Side-chain swaps in a nanobody against a DUF1330 protein

The nanobody (VHH) covered a largely nonpolar surface of helices and adjoining loops on its target, a DUF1330 domain-containing protein from Noviherbaspirillum pedocola. All structures and binding outcomes described here came from computational prediction, and none was measured experimentally.

Target sequence: MPNAYVVGKISVKDERKWVEYRNQVPATIAPWGGEVVFRGKKASDFAKENPYTDIVVIRFPSIEAAKAWEASPAYQSIIPLRQEAAEVMLTAYQA

Starting nanobody: QVQLVESGGGLVQAGGSLRLSCAASGRNFIVLQSGWFRQAPGKERDIVAAIEMNAPSTYYADSVKGRFTISRDNAKNTVYLQMNSLKPEDTAVYYCNAASWDIRLKRFEISWGQGTQVTVSS

A model of the two together, with the target as the first chain:
């Protein structure tokens, strides 16, 4: 099956809560085979404005695994913290 | 801190079966999710199966669907992998992991076992 990639575009609202949220994500993705493969800060907009300043990319072994992670009780339980910490656009892409 | 110990690996002929166990121990934790992974020499670690400890949801890699079954015993904080119809390409070191809630620190943590060797001879 092709890999799936969950892309998070992030605008931080509360830095301390963002660090707290971000530090918990690896434990939630790992049982589903998830791995963070890229983190970055926006350097330039080449076409159209991207309002988000940060990006994370998480690779999963399949879209099924990515969906299982997103729906998992562990991840769902930290969504309130995520919402306090940042504005996040979270999208799954299938390779 | 949660410690994970895998057991049940060994040498088996093709077509045979093995049952792996992953026992979690420690204090002040709740295991929420666990996964089995495998790594053959010279290859990356790949997911085999995953299970939620407090819901019926499971996940299987395509290569093992219909042959392997992941299950749990919550009273023992133990996850099992029943491996049937084993093939030489199933030969690998098998690792378990677990995502747990640390009751004292109020956060999720990930733990990995040290691995157990499974060798399937032709």
């Amino acid at each position: 099956m092709p890999n799936a990639y969950v892309v998070g575009k992030i605008s931080v609202k509360d830095e301390r809560k963002w660090v707290e949220y971000r530090n918990q994500v690896p434990a939630t993705i790992a049982p589903w085979g998830g791995e963070v493969v890229f983190r970055g800060k926006k350097a330039s907009d080449f076409a159209k404005e991207n309002p988000y300043t940060d990006i994370v990319v998480i690779r999963f072994p399949s879209i099924e695994a990515a969906k299982a992670w997103e729906a998992s009780p562990a991840y769902q339980s930290i969504i309130p913290l995520r919402q306090e910490a940042a504005e996040v656009m979270l999208t799954a892409y299938q390779a | 801190q949660v410690q994970l110990v895998e057991s049940g690996g060994g040498l088996v002929q093709a077509g045979g079966s093995l049952r792996l166990s992953c026992a979690a121990s420690g204090r002040n934790f709740i295991v929420l999710q666990s996964g089995w992974f495998r790594q053959a020499p010279g290859k990356e670690r790949d997911i085999v199966a995953a299970i939620e400890m407090n819901a019926p949801s499971t996940y299987y890699a395509d290569s093992v669907k219909g042959r392997f079954t992941i299950s749990r015993d919550n009273a023992k904080n133990t996850v099992y992998l029943q491996m049937n119809s084993l093939k030489p390409e199933d030969t690998a070191v098998y690792y378990c992991n677990a995502a747990s809630w640390d009751i004292r620190l109020k956060r999720f943590e990930i733990s990995w076992g040290q691995g157990t060797q499974v060798t399937v001879s032709s």

The modelled site centered on target Pro31, Trp32 and Gly33, flanked by helical residues from Gln24 to Ala30 and from Pro73 to Ile78, and by a stretch from Pro61 to Ala65. Residues are numbered sequentially along each chain, not by an antibody scheme. Each round made one swap in the nanobody and compared the variant with the reference, the best design up to that point.

Round 1. The swap p.Glu109Tyr replaced a CDR3 glutamate that only grazed target Ala27. Predicted affinity was much lower, and the starting design remained the reference. The variant could not be placed confidently on the target. A large aromatic ring may have been hard to accommodate here, although the faint original contact offered little evidence.

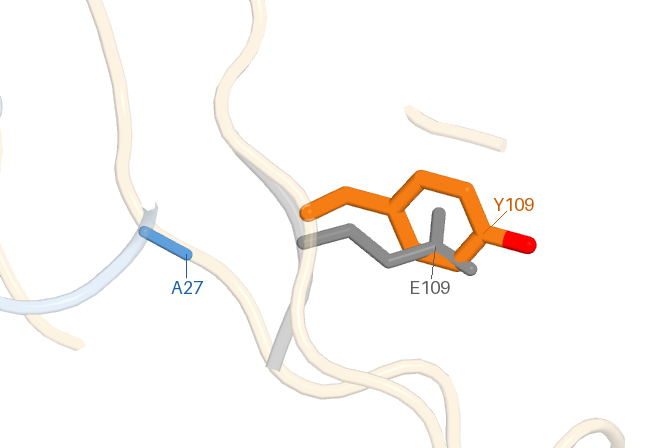
Close-up of p.Glu109Tyr near target Ala27, with the old side chain in gray, the new one in orange and target residues in blue. Here and below, any dashes link polar atoms that lie close in one sampled model; the text follows the consensus of the predictions, so the two can differ.

Round 2. In CDR2, p.Ser57Ile changed a serine that had no consistent contact with the target. Predicted binding was reduced, and the swap was dropped. No reliable complex emerged, and the contacts did not explain why.

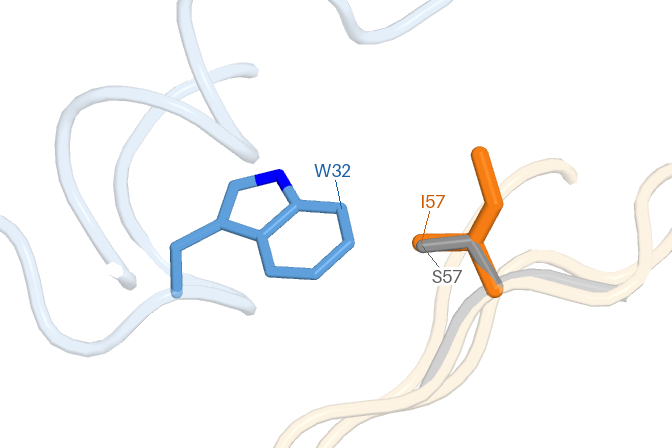
The p.Ser57Ile swap, shown with target Trp32.

Round 3. Binder Ser34 in CDR1 lay in marginal contact with target Pro31, and p.Ser34Ala removed its hydroxyl. This was computed to be strongly unfavorable and was not kept. The binding position became uncertain. So light a contact could hardly account for the loss; the hydroxyl may instead have supported the nanobody's own structure.

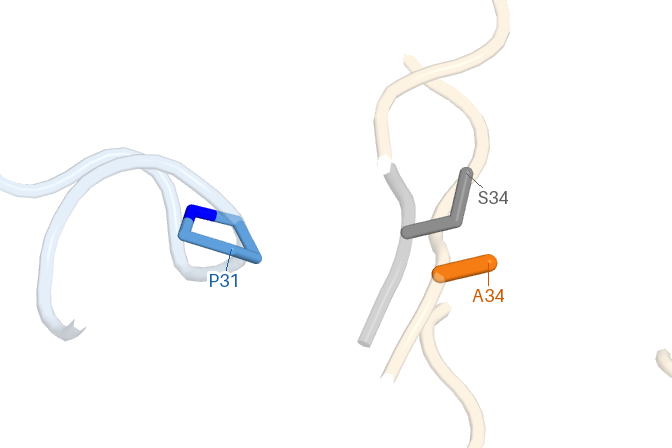
The p.Ser34Ala swap beside target Pro31.

Round 4. The swap p.Arg107Asp reversed the charge of a CDR3 residue that rested against target Gln24. The variant was predicted to bind far more weakly and was set aside. It had no dependable pose. Aspartate probably lacked the reach of arginine's long side chain, but the effects of length and charge could not be separated.

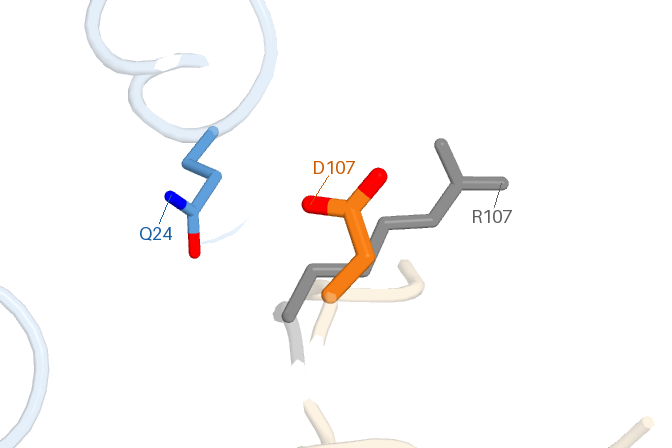
Binder position 107 and target Gln24 in p.Arg107Asp.

Round 5. With p.Glu109Val, the CDR3 glutamate at the edge of target Ala27 became a small, branched residue. Predicted affinity was higher, and this variant became the reference. Valine also only brushed Ala27, so no new contact explained the gain. Given the tyrosine result, a compact, uncharged side chain may have suited the loop, perhaps by steadying its backbone.

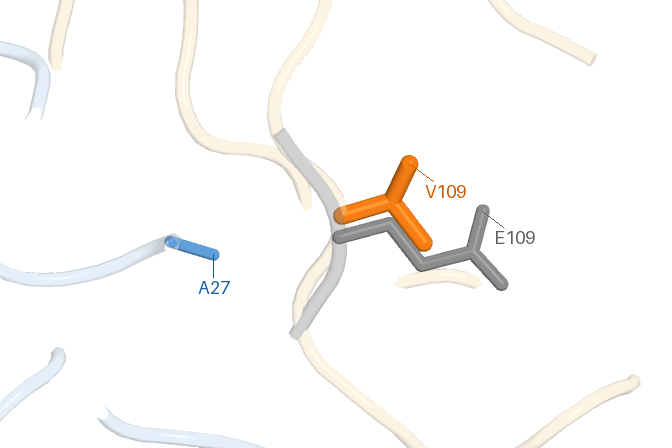
The p.Glu109Val swap next to target Ala27.

Round 6. Binder Tyr59 in CDR2 lay against target Trp32, Glu64 and Ala65 and hydrogen-bonded to Ser62; p.Tyr59Phe removed its hydroxyl. Predicted binding was sharply reduced, leaving the reference as it was. Phenylalanine kept the packing but not the hydrogen bond, and binder Leu32 lost contact with target Ala74. That distant change suggested a shift in how the nanobody sat, so the missing bond could not be assumed to be the cause.

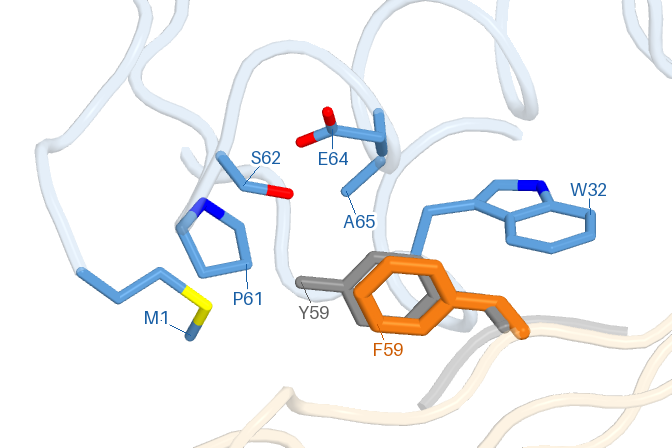
The p.Tyr59Phe swap among target Met1, Trp32, Pro61, Ser62, Glu64 and Ala65.

Round 7. In CDR1, p.Leu32Tyr put an aromatic ring in place of a leucine that touched target Ala74. The swap was predicted to be highly beneficial and joined Val109 in the reference. Tyrosine covered target Pro73 as well as Ala74, and binder Phe108 gained contact with target Thr28, while a salt bridge between binder Lys65 and target Glu64 disappeared. Aromatic rings pack well against proline, and the broader nonpolar contact probably outweighed the lost ion pair.

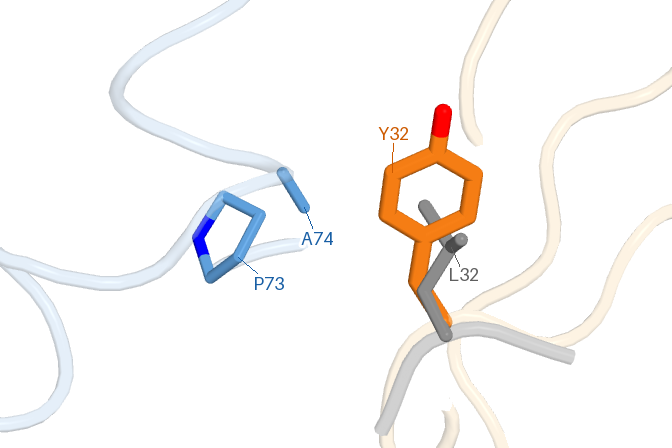
The p.Leu32Tyr swap with target Pro73 and Ala74.

Round 8. The swap p.Ala50Gln lengthened a CDR2 side chain whose methyl group sat against target Trp32. Predicted affinity was far lower, and alanine stayed. The variant yielded no trustworthy pose. There was probably too little room beside the tryptophan for a longer side chain.

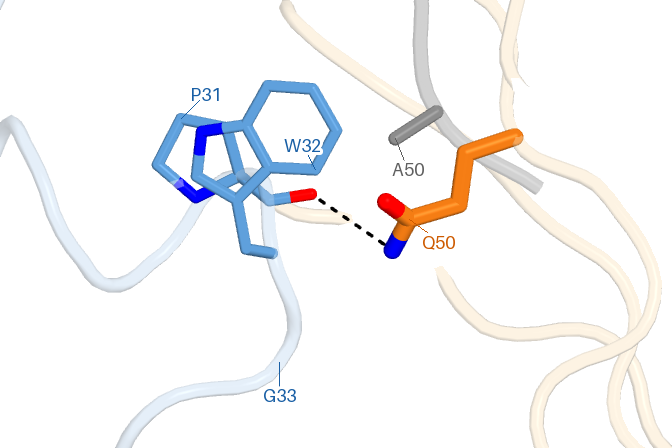
The p.Ala50Gln swap facing target Pro31, Trp32 and Gly33.

Round 9. Binder Phe108 in CDR3 contacted target Thr28, Ala74 and Ile78, and its backbone hydrogen-bonded to Gln24. Adding a hydroxyl through p.Phe108Tyr was computed to be very unfavorable, so the reference stood. The complex could not be modelled with confidence. The ring seemed to occupy a close-fitting, mostly nonpolar recess between helices, where a hydroxyl could clash or be buried without a partner.

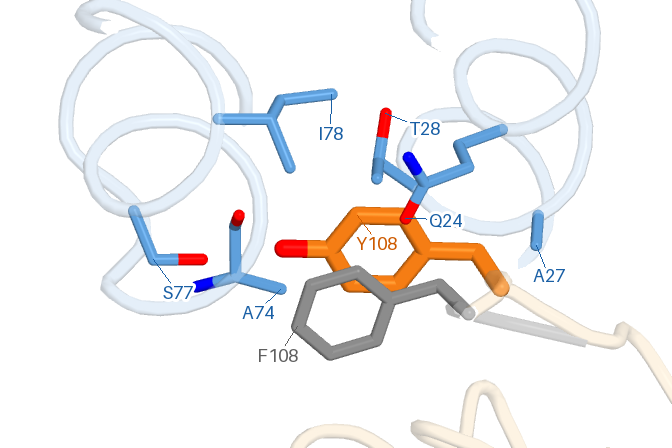
The p.Phe108Tyr swap amid target Gln24, Ala27, Thr28, Ala74, Ser77 and Ile78.

Round 10. At the same position, p.Phe108Leu exchanged the ring lying on target Thr28, Ala74 and Ile78 for a smaller aliphatic group. The variant was predicted to bind much more weakly and was discarded. Its placement was also unreliable. Together with round 9, this implied that the site selected for phenylalanine's size and flat shape, with hydrophobicity alone being insufficient.

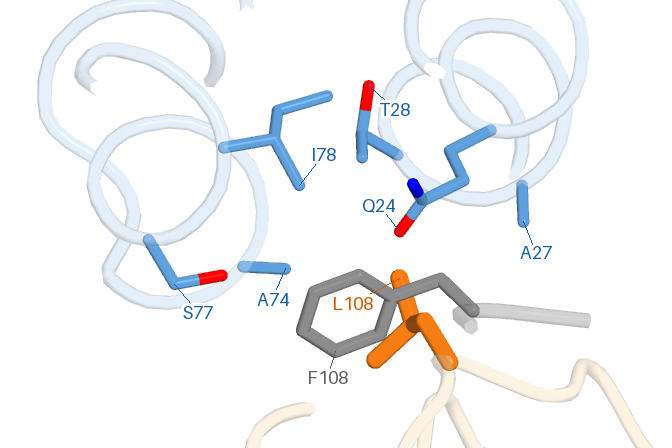
The p.Phe108Leu swap, drawn with target Gln24, Ala27, Thr28, Ala74, Ser77 and Ile78.

Round 11. The swap p.Ala50Val added nonpolar bulk to the CDR2 residue abutting target Trp32. It was predicted to be strongly deleterious and was not adopted. No well-defined complex was obtained. Since polar glutamine and nonpolar valine fared alike, limited space was the simplest explanation for both.

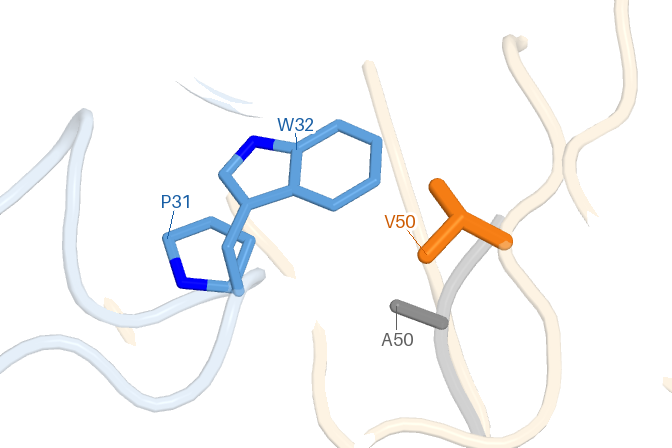
The p.Ala50Val swap alongside target Pro31 and Trp32.

Round 12. In CDR1, p.Tyr32Asp substituted a short acidic group for the ring covering target Pro73 and Ala74. Predicted binding was greatly reduced, and tyrosine was retained. The variant had no convincing pose. Aspartate presumably gave up the ring's packing and brought a charge to a nonpolar patch that could not compensate for it.

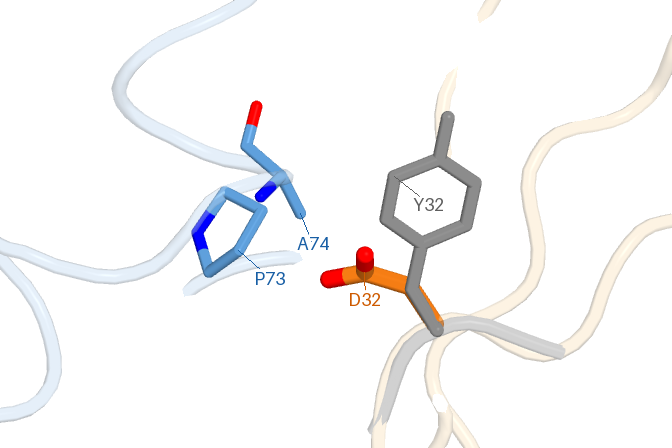
Target Pro73 and Ala74 with the p.Tyr32Asp swap.

Round 13. Binder Gln33 in CDR1 touched target Pro31 and Trp32 and hydrogen-bonded to Ser72; p.Gln33Ala cut it back to a methyl group. The variant was predicted to bind more tightly and became the reference, carrying Tyr32 and Val109 with it. Alanine contacted only Pro31, while binder Glu52 gained contact with target Ser72. The smaller residue may have let its neighbors settle closer, which apparently mattered more than the hydrogen bond.

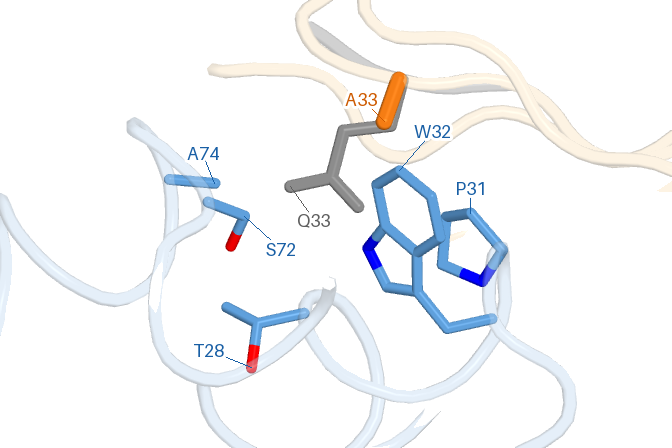
The p.Gln33Ala swap near target Thr28, Pro31, Trp32, Ser72 and Ala74.

Round 14. The swap p.Tyr59Leu made an aliphatic residue of the CDR2 tyrosine that bonded to target Ser62 and contacted Trp32, Glu64 and Ala65. Predicted binding was essentially unchanged, and the reference kept tyrosine. Leucine preserved the packing without the hydrogen bond, and binder Ala33 gained contact with target Trp32. The bond thus appeared dispensable in this design. The contacts did not explain why phenylalanine had fared so differently, though it was tested before positions 32 and 33 changed.

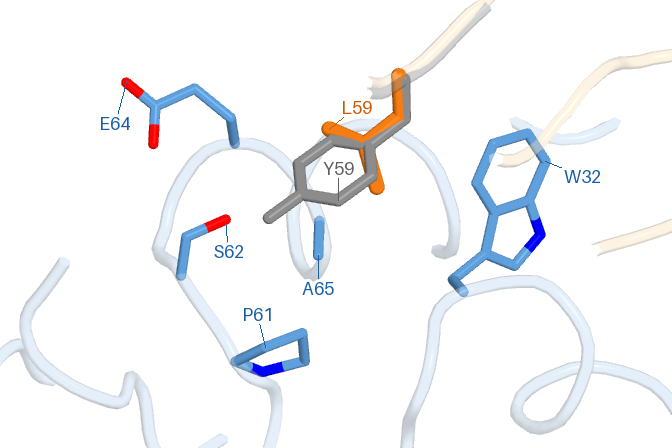
The p.Tyr59Leu swap with target Trp32, Pro61, Ser62, Glu64 and Ala65.

Round 15. In CDR3, p.Ile110Leu moved the branch point of a side chain resting on target Ala27 and Ala30. The swap was predicted to be neutral and was not carried forward. Leucine made the same contacts, suggesting that this shallow patch accepted either shape of aliphatic group.

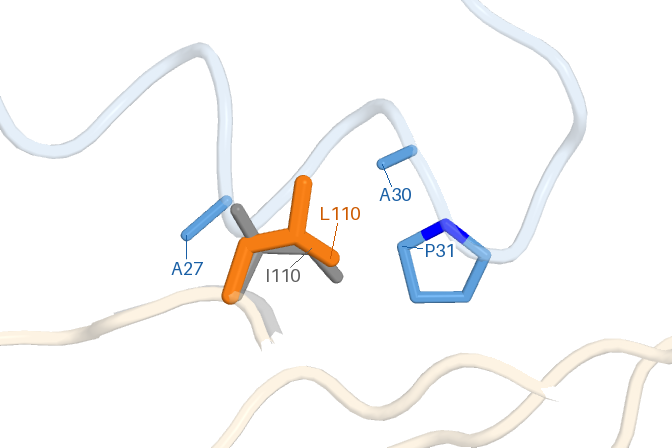
The p.Ile110Leu swap by target Ala27, Ala30 and Pro31.

Round 16. With p.Tyr59Glu, an acidic residue took the place of the CDR2 ring that lay on target Trp32, Glu64 and Ala65 and bonded to Ser62. Predicted affinity was much lower, and the swap was rejected. Glutamate touched target Trp32, Glu64 and Ala68, losing Ala65 and the hydrogen bond, while binder Ala33 reached target Trp32. Because leucine had been tolerated without that bond, repulsion from Glu64 and poorer nonpolar packing were the likelier causes.

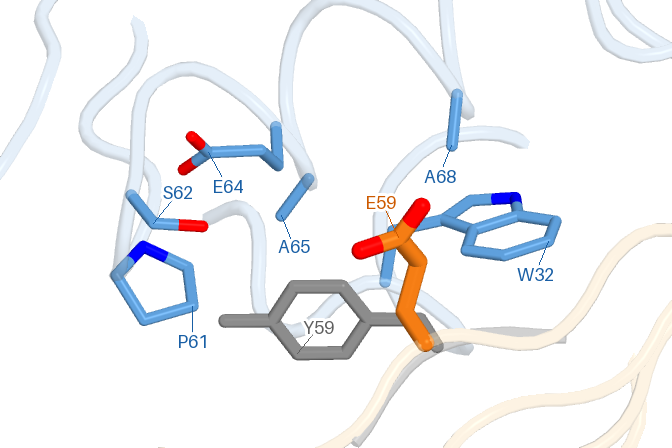
The p.Tyr59Glu swap among target Trp32, Pro61, Ser62, Glu64, Ala65 and Ala68.

The best design overall was the round 13 variant, p.Leu32Tyr/p.Gln33Ala/p.Glu109Val. Its interface was modelled with confidence, and its predicted affinity was far higher than that of the starting nanobody.

Final nanobody: QVQLVESGGGLVQAGGSLRLSCAASGRNFIVYASGWFRQAPGKERDIVAAIEMNAPSTYYADSVKGRFTISRDNAKNTVYLQMNSLKPEDTAVYYCNAASWDIRLKRFVISWGQGTQVTVSS

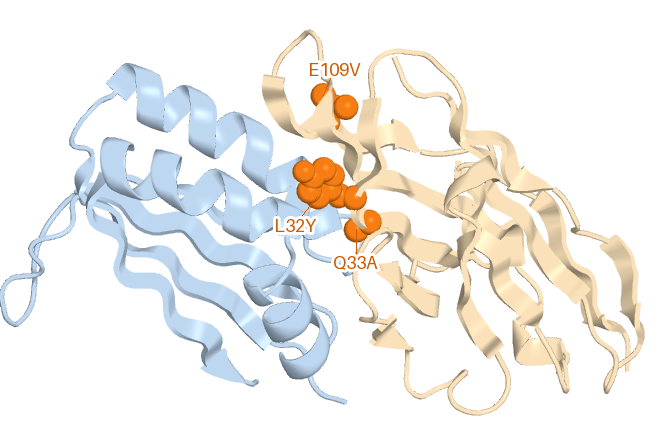
The whole final complex, with the target in pale blue, the nanobody in pale orange and the side chains that differ from the start as orange spheres.

Overall, the predictions favored close, mostly nonpolar packing around target Pro31, Trp32 and Gly33. Binder Ala33, Ala50, Glu52 and Ala99 enclosed this patch together with framework Phe37 and Ile47, and Asn97 hydrogen-bonded to the backbone of target Ala30. Of these positions only 33 and 50 were varied, and alanine was preferred at both. On the flanks, the predictions favored tyrosine at binder position 32 over target Pro73 and Ala74, phenylalanine at 108 against Thr28, Ala74 and Ile78, and arginine at 107 along Gln24. Tyrosine or leucine served at 59, isoleucine or leucine at 110, and compact valine at 109.

The predictions disfavored added bulk at binder position 50, tyrosine at 109, tyrosine or leucine at 108, and acidic residues at 32, 59 and 107. Phenylalanine at 59 and the swaps of Ser34 and Ser57 were also computed to be unfavorable, for reasons the contacts left open. Fit appeared to matter more than individual polar links, since the design improved in prediction while giving up a salt bridge to target Glu64 and a hydrogen bond to Ser72.